# Side-chain edits in a minibinder against a Bet v I family protein

The target is a Bet v I/Major latex protein domain-containing protein from Bryopsida.

Target sequence: MPSMEDRRVLDLPLERAWKIGKNSFEILPQLMPEYFESIDLEEGDGGPGSVFVLTMGPAMPGGRGRVVRERVDMRDDDRHKLKHTTIEGGDPRYSSFSSSIKYESGPYRNTTIRTWTAKYTPAPGVWAPPPEDLKGLSEKITETLHNYAAENPDYCAY

Starting minibinder sequence: MLAKIVKGVDIDPESLTALVKFAAGRAVRRARAATGRNPTGEEFLRLFEEEARELLRDYQESRR

This is the structural model for those sequences.
């Protein structure tokens, strides 16, 4: 199964980075409205089996006004790992698309390594390049959340 | 200045890039917290060096 990875070092303690990451759907429409018009919990409590409905903003490549449903497959506080799968409204070039995000202690005190991994299958008979635009989006999301945390020391500070 | 700070330290490129980014961000935030404004060039360089040296100590300690 084809995969792609984006690995970043964050100037945040592990537990804080994890809290920000696992709750990011709650704040991303506020911070990046050009990419996410809204993100709503449609089913579940946010844990495994939950479904989020994302309404994409005008800056989202191929996704202006598009509604995407993401299922949470894993939200593991002990392993600091998230997994989710696009179940509706995804890029038609892929017959399957899932991602995982893992947080682990970084090379400096109070820093974290965030690793985003996408796993995808091209649709039958379709040439589908690696999802570089989603890797770029993951990078922008990470930077936006990191900067917000730096400017808002109380946000997810527990 | 950076060359002097990391002289003689075996540090991988990814960690060095993070060190520079974090030292710069910490320097600006410290200056803003203390004065309410962005640092001058001289203030920034002083704070950057302090933060970079702290990060470098952390890096070396994590490798023991």

All structures and binding outcomes described here are computed predictions, and none comes from an experiment.

## Binder helices 2 and 3 around the target's Asp11 and Tyr108

The first variant combines three binder edits: alanine 18 to lysine, arginine 29 to isoleucine and tyrosine 59 to phenylalanine. It is predicted to bind far more weakly, so the starting design remains the current lead. In that design, Ala18 on helix 2 rests against target Val9, Arg29 forms a salt bridge with target Asp11 and touches target Ala150, and Tyr59 on helix 3 meets target Tyr108. The variant cannot be placed reliably on the target, and no edit can be blamed individually.

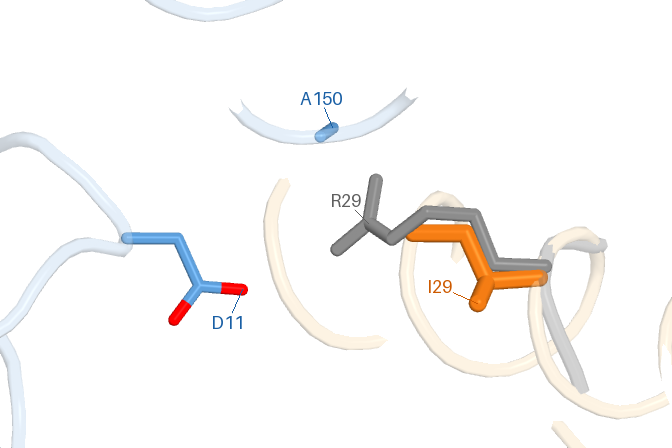
Arginine 29 (gray) to isoleucine (orange), overlaid on the earlier pose, with target Asp11 and Ala150 (blue). Only one of the repeated predictions is pictured each time, with dashes for its possible hydrogen bonds; some don't hold up in repeat predictions, and the text doesn't count them.

Changing arginine 29 to alanine alone gives a poorer predicted binder. Its binding geometry is uncertain, but a methyl group cannot supply arginine's charge or reach. The likely cost is the salt bridge to target Asp11, together with the packing against target Ala150.

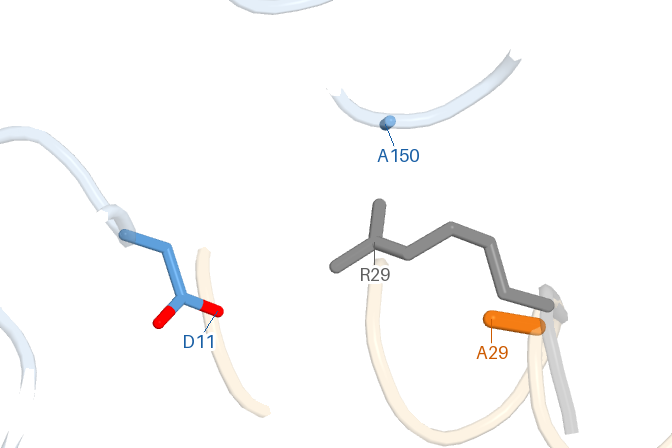
Arginine 29 to alanine, with target Asp11 and Ala150.

Editing phenylalanine 22 to methionine, on helix 2, leaves predicted binding about the same and is not carried forward. The aromatic ring lies against the target's Val9, Leu10, Asp11, Tyr108 and Thr111, and methionine retains all but Leu10. A flexible nonpolar chain can apparently stand in for the ring.

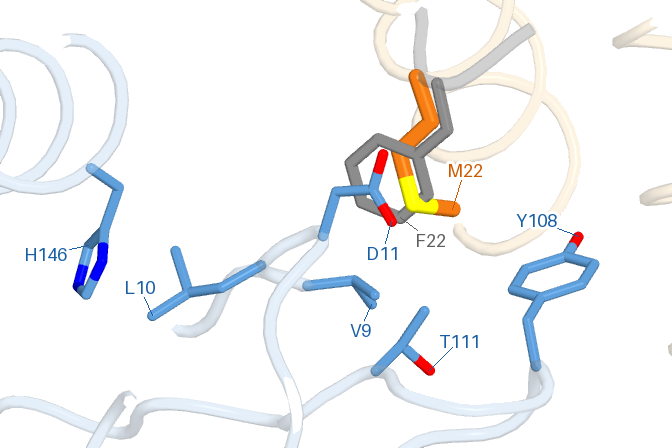
Phenylalanine 22 to methionine, with target Val9, Leu10, Asp11, Tyr108 and Thr111.

With arginine 26 to asparagine, the variant is inferior by the score. Arg26 sits about a helical turn from Arg29 and also pairs with target Asp11. No dependable complex emerges with the shorter, neutral asparagine, which suggests that the aspartate is best served by both arginines together.

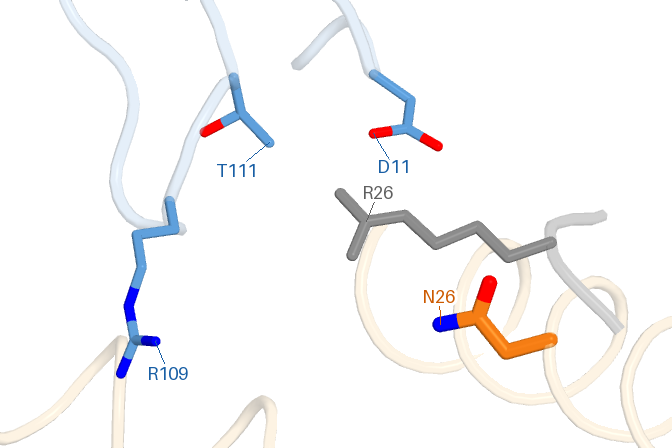
Arginine 26 to asparagine, with target Asp11, Arg109 and Thr111.

On helix 3, tyrosine 59 to glutamine yields a comparable predicted binder, and the current lead stands. Glutamine still lies against target Tyr108, so this contact does not seem to require a ring. Elsewhere, binder Glu14 gains packing against target Val9, while binder Asp58 loses its packing against target Tyr108.

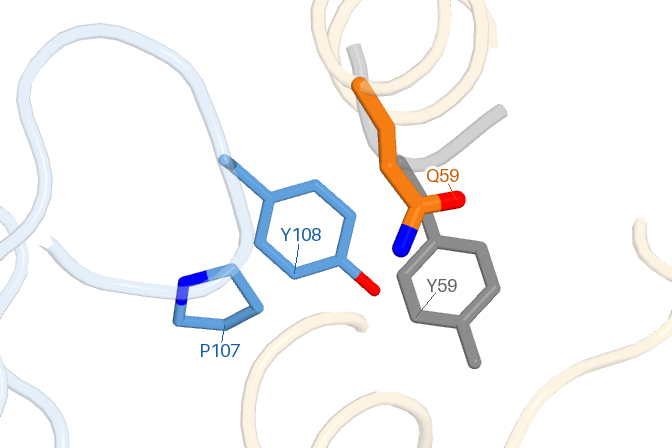
Tyrosine 59 to glutamine, with target Pro107 and Tyr108.

The next variant joins phenylalanine 22 to alanine, aspartate 58 to leucine and tyrosine 59 to glutamine, and is far inferior by the score. It has no trustworthy bound arrangement. Alanine removes most of the side chain that spans target Val9 and Tyr108, while leucine removes a negative charge beside target Arg109. Because Gln59 is tolerated alone, the other edits are the likelier causes, although their effects cannot be separated.

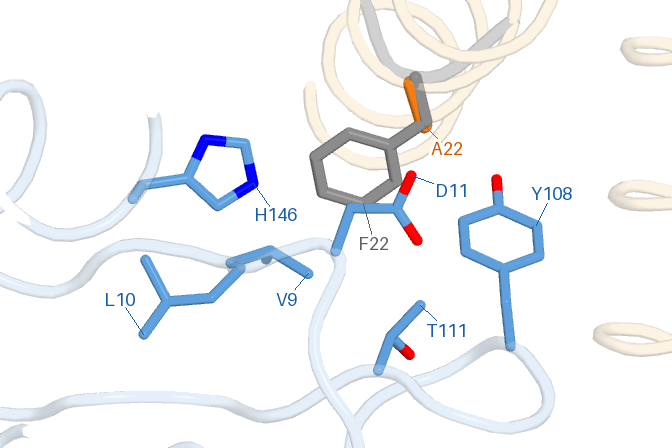
Phenylalanine 22 to alanine, overlaid on the earlier pose, with target Val9, Leu10, Asp11, Tyr108 and Thr111.

## Helix 2 along the target's strand and loops

Serine 15 to methionine is predicted to bind about as tightly as the current lead and is not retained. The backbone hydrogen bond to target Tyr108 survives the change. Methionine also reaches target Val9, and binder Arg26 gains a hydrogen bond to the backbone of target Arg109, but binder Ala18 loses its contact with Val9. These shifts may simply offset one another.

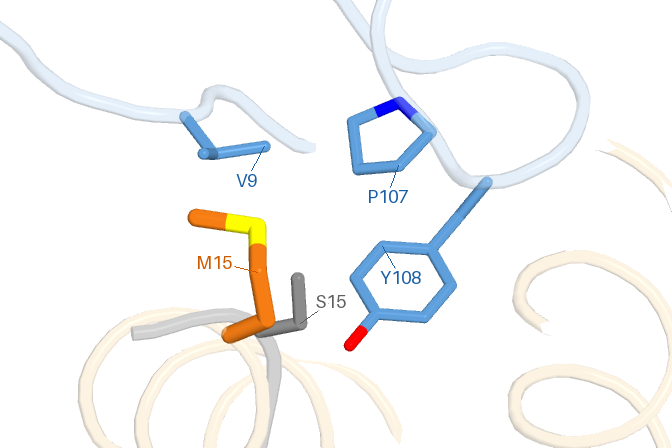
Serine 15 to methionine, with target Val9, Pro107 and Tyr108.

A variant carrying leucine 19 to valine is roughly level by the score, so leucine stays. Both side chains sit against target Tyr108. With valine, binder Arg26 adds packing against target Asp11 and a hydrogen bond to the backbone of target Arg109, which also forms a salt bridge with binder Glu54. In exchange, the binder loses Glu14's salt bridge to target Arg7, Ser15's hydrogen bond to Tyr108 and Ala18's packing against target Val9.

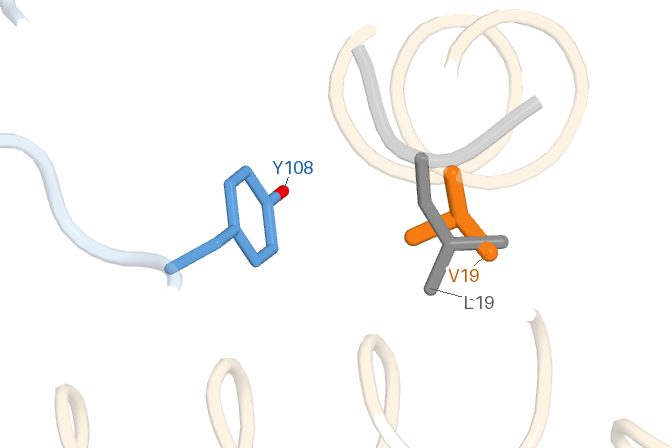
Leucine 19 to valine, with target Tyr108.

Together, leucine 16 to valine, phenylalanine 22 to leucine and arginine 26 to asparagine make a much poorer predicted binder. Its position on the target is unresolved. In the current lead, Leu16 only grazes target Tyr108, whereas Phe22 and Arg26 both engage target Asp11. Asn26 is already unfavorable alone and probably contributes, but the share of the other edits is unknown.

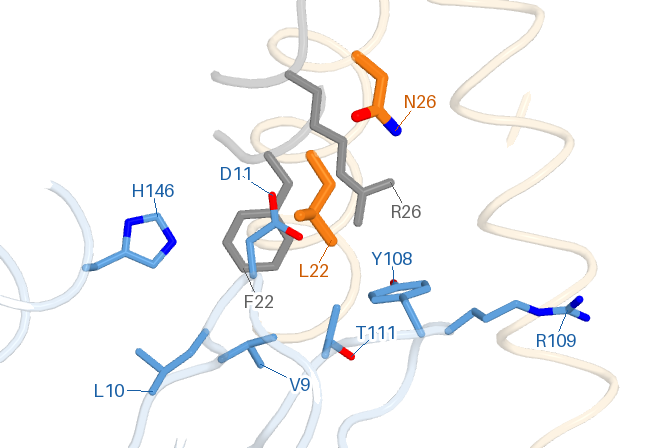
Phenylalanine 22 to leucine and arginine 26 to asparagine, with target Val9, Asp11, Tyr108, Arg109 and Thr111.

With phenylalanine 22 to isoleucine, the design is predicted to bind more tightly and becomes the current lead. Isoleucine keeps the packing against target Asp11 but gives up the target's Val9, Leu10, Tyr108 and Thr111, so the contacts do not explain the gain. A compact, branched side chain might let the helix settle more comfortably than phenylalanine or methionine does, though this is conjecture.

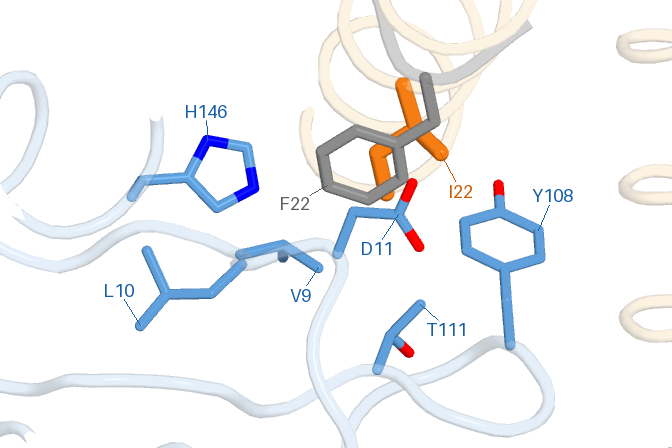
Phenylalanine 22 to isoleucine, with target Val9, Leu10, Asp11, Tyr108 and Thr111.

On this Ile22 background, arginine 29 to tryptophan is predicted to bind more weakly and is set aside. The indole lies against target Ala150 and Glu151, but the salt bridge to target Asp11 is gone. Since both a small and a large neutral replacement fare worse than arginine, charge appears to matter more here than bulk.

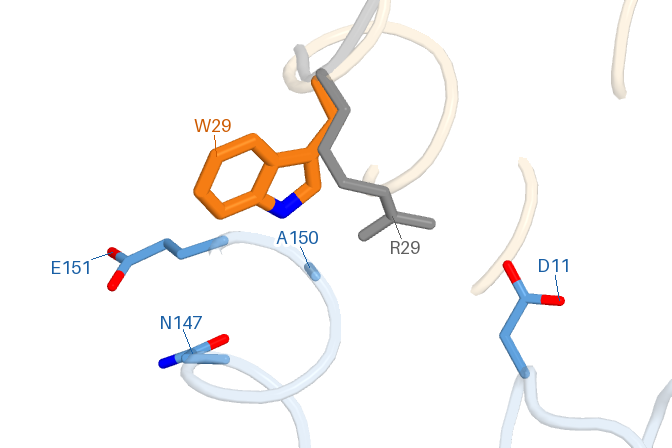
Arginine 29 to tryptophan, with target Asp11, Asn147, Ala150 and Glu151.

## The start of helix 2, the interface rim and the scaffold

Editing glutamate 14 to leucine produces a variant that is superior by the score, and it takes over as the current lead. Glutamate's salt bridge with target Arg7 gives way to leucine packing against Arg7 and Val9 on the target's strand. Binder Ser15 and Tyr59 also gain contact with target Pro107. A salt bridge at the edge of an interface competes with water, so covering the valine and the nonpolar stem of the arginine is plausibly worth more.

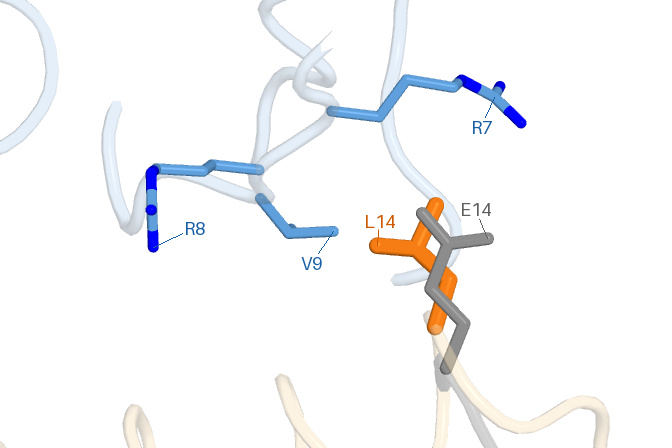
Glutamate 14 to leucine, with target Arg7, Arg8 and Val9.

The following variant carries lysine 4 to arginine and valine 6 to leucine on helix 1, with phenylalanine 48 to tryptophan on helix 3. It is a better predicted binder, and all three edits enter the current lead. None of these positions touches the target consistently, before or after. The benefit may come through the binder's own fold, but it cannot be assigned to any one edit.

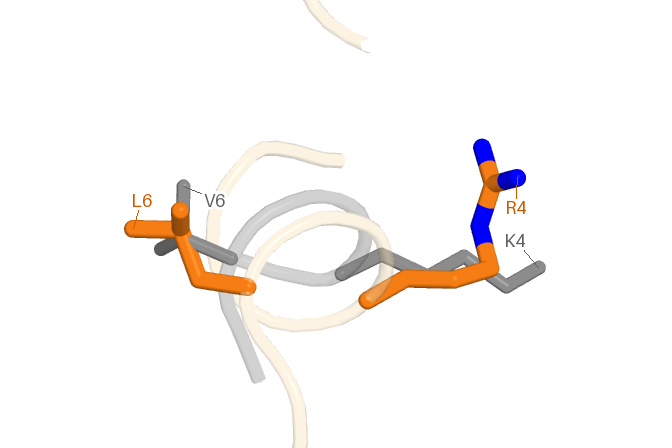
Lysine 4 to arginine and valine 6 to leucine, with no target residue near enough to draw.

Combining isoleucine 11 to valine, leucine 14 to isoleucine and leucine 16 to glutamate gives a design that is inferior by the score. Binder positions 11, in a loop, and 16, on helix 2, merely brush target Tyr108 in either form. The clearest difference is at position 14, where isoleucine keeps target Arg7 but no longer packs against target Val9. This may contribute, though the accompanying edits cloud the comparison.

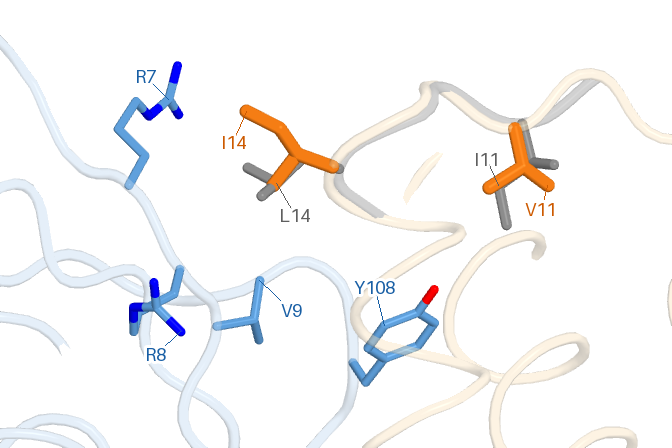
Leucine 14 to isoleucine and isoleucine 11 to valine, with target Arg7, Arg8, Val9 and Tyr108.

Taken alone, leucine 14 to isoleucine is predicted to bind more weakly than the current lead. Where leucine packs against target Arg7 and Val9, isoleucine makes only glancing contact. The two are isomers, which points to shape: leucine branches farther from the backbone and seems better able to put its bulk against the strand.

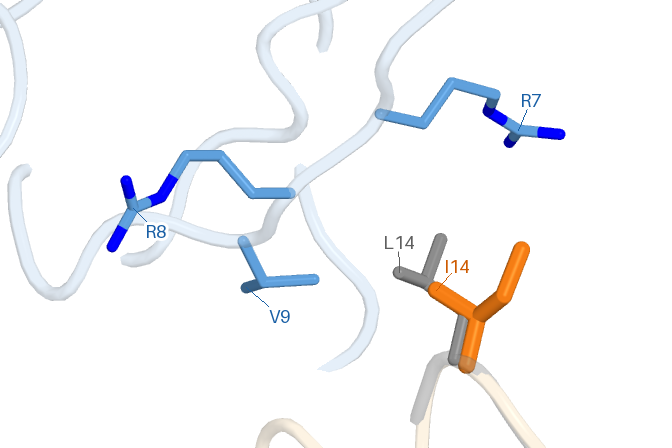
Leucine 14 to isoleucine, with target Arg7, Arg8 and Val9.

A variant with leucine 16 to phenylalanine, arginine 26 to asparagine and serine 62 to glutamine is a far poorer predicted binder and is not adopted. On helix 3, Gln62 turns serine's faint contact with target Pro107 into packing and a hydrogen bond to its backbone. Binder Leu14 additionally reaches target Arg8, and Phe16, like leucine, hardly meets target Tyr108. However, Asn26 forfeits the salt bridge to target Asp11, and binder Asp58 loses a hydrogen bond to the backbone of target Arg109. Given the result for Asn26 alone, the new contacts probably fail to repay the missing charge pair.

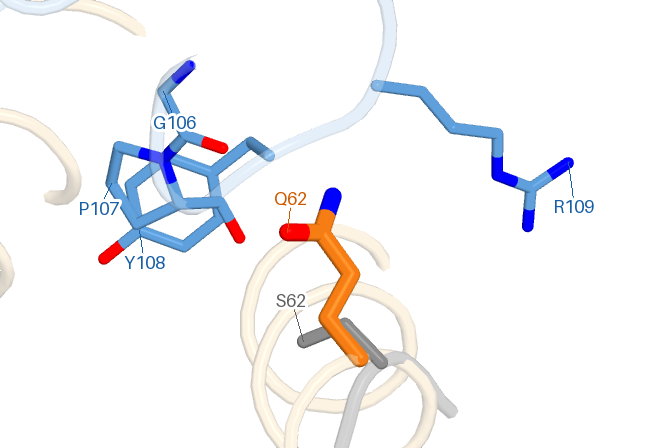
Serine 62 to glutamine, with target Gly106, Pro107, Tyr108 and Arg109.

## The interface as a whole

The best design carries lysine 4 to arginine, valine 6 to leucine, glutamate 14 to leucine, phenylalanine 22 to isoleucine and phenylalanine 48 to tryptophan. It is predicted to bind far more tightly than the starting design, and its interface is modelled with confidence.

Final sequence: MLARILKGVDIDPLSLTALVKIAAGRAVRRARAATGRNPTGEEFLRLWEEEARELLRDYQESRR

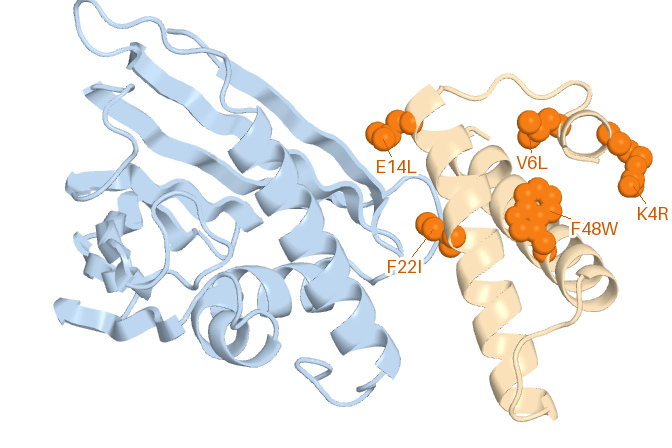
The final complex, with the target pale blue, the binder pale orange and side chains that differ from the start as orange spheres.

The predictions favor a binder whose helix 2 presents long, positively charged side chains, Arg26 and Arg29, to target Asp11. The same helix should offer a nonpolar face, with Leu14 over target Arg7 and Val9, Ala18 against Val9, Leu19 against target Tyr108 and a compact Ile22 beside Asp11. The target's loop from Pro107 to Arg109 is further held by binder Ser15, Leu55 and Tyr59, while the binder's acidic Asp58 and Glu61 pair with Arg109. Methionine at 15, valine at 19 and glutamine at 59 are each tolerated in the starting design, and Arg4, Leu6 and Trp48 are supported only as a set.

The predictions argue against replacing either arginine at 26 or 29 with a neutral residue, and against isoleucine in place of Leu14. They also caution against pursuing added contact for its own sake, since charge and side-chain shape appear to matter more on this surface.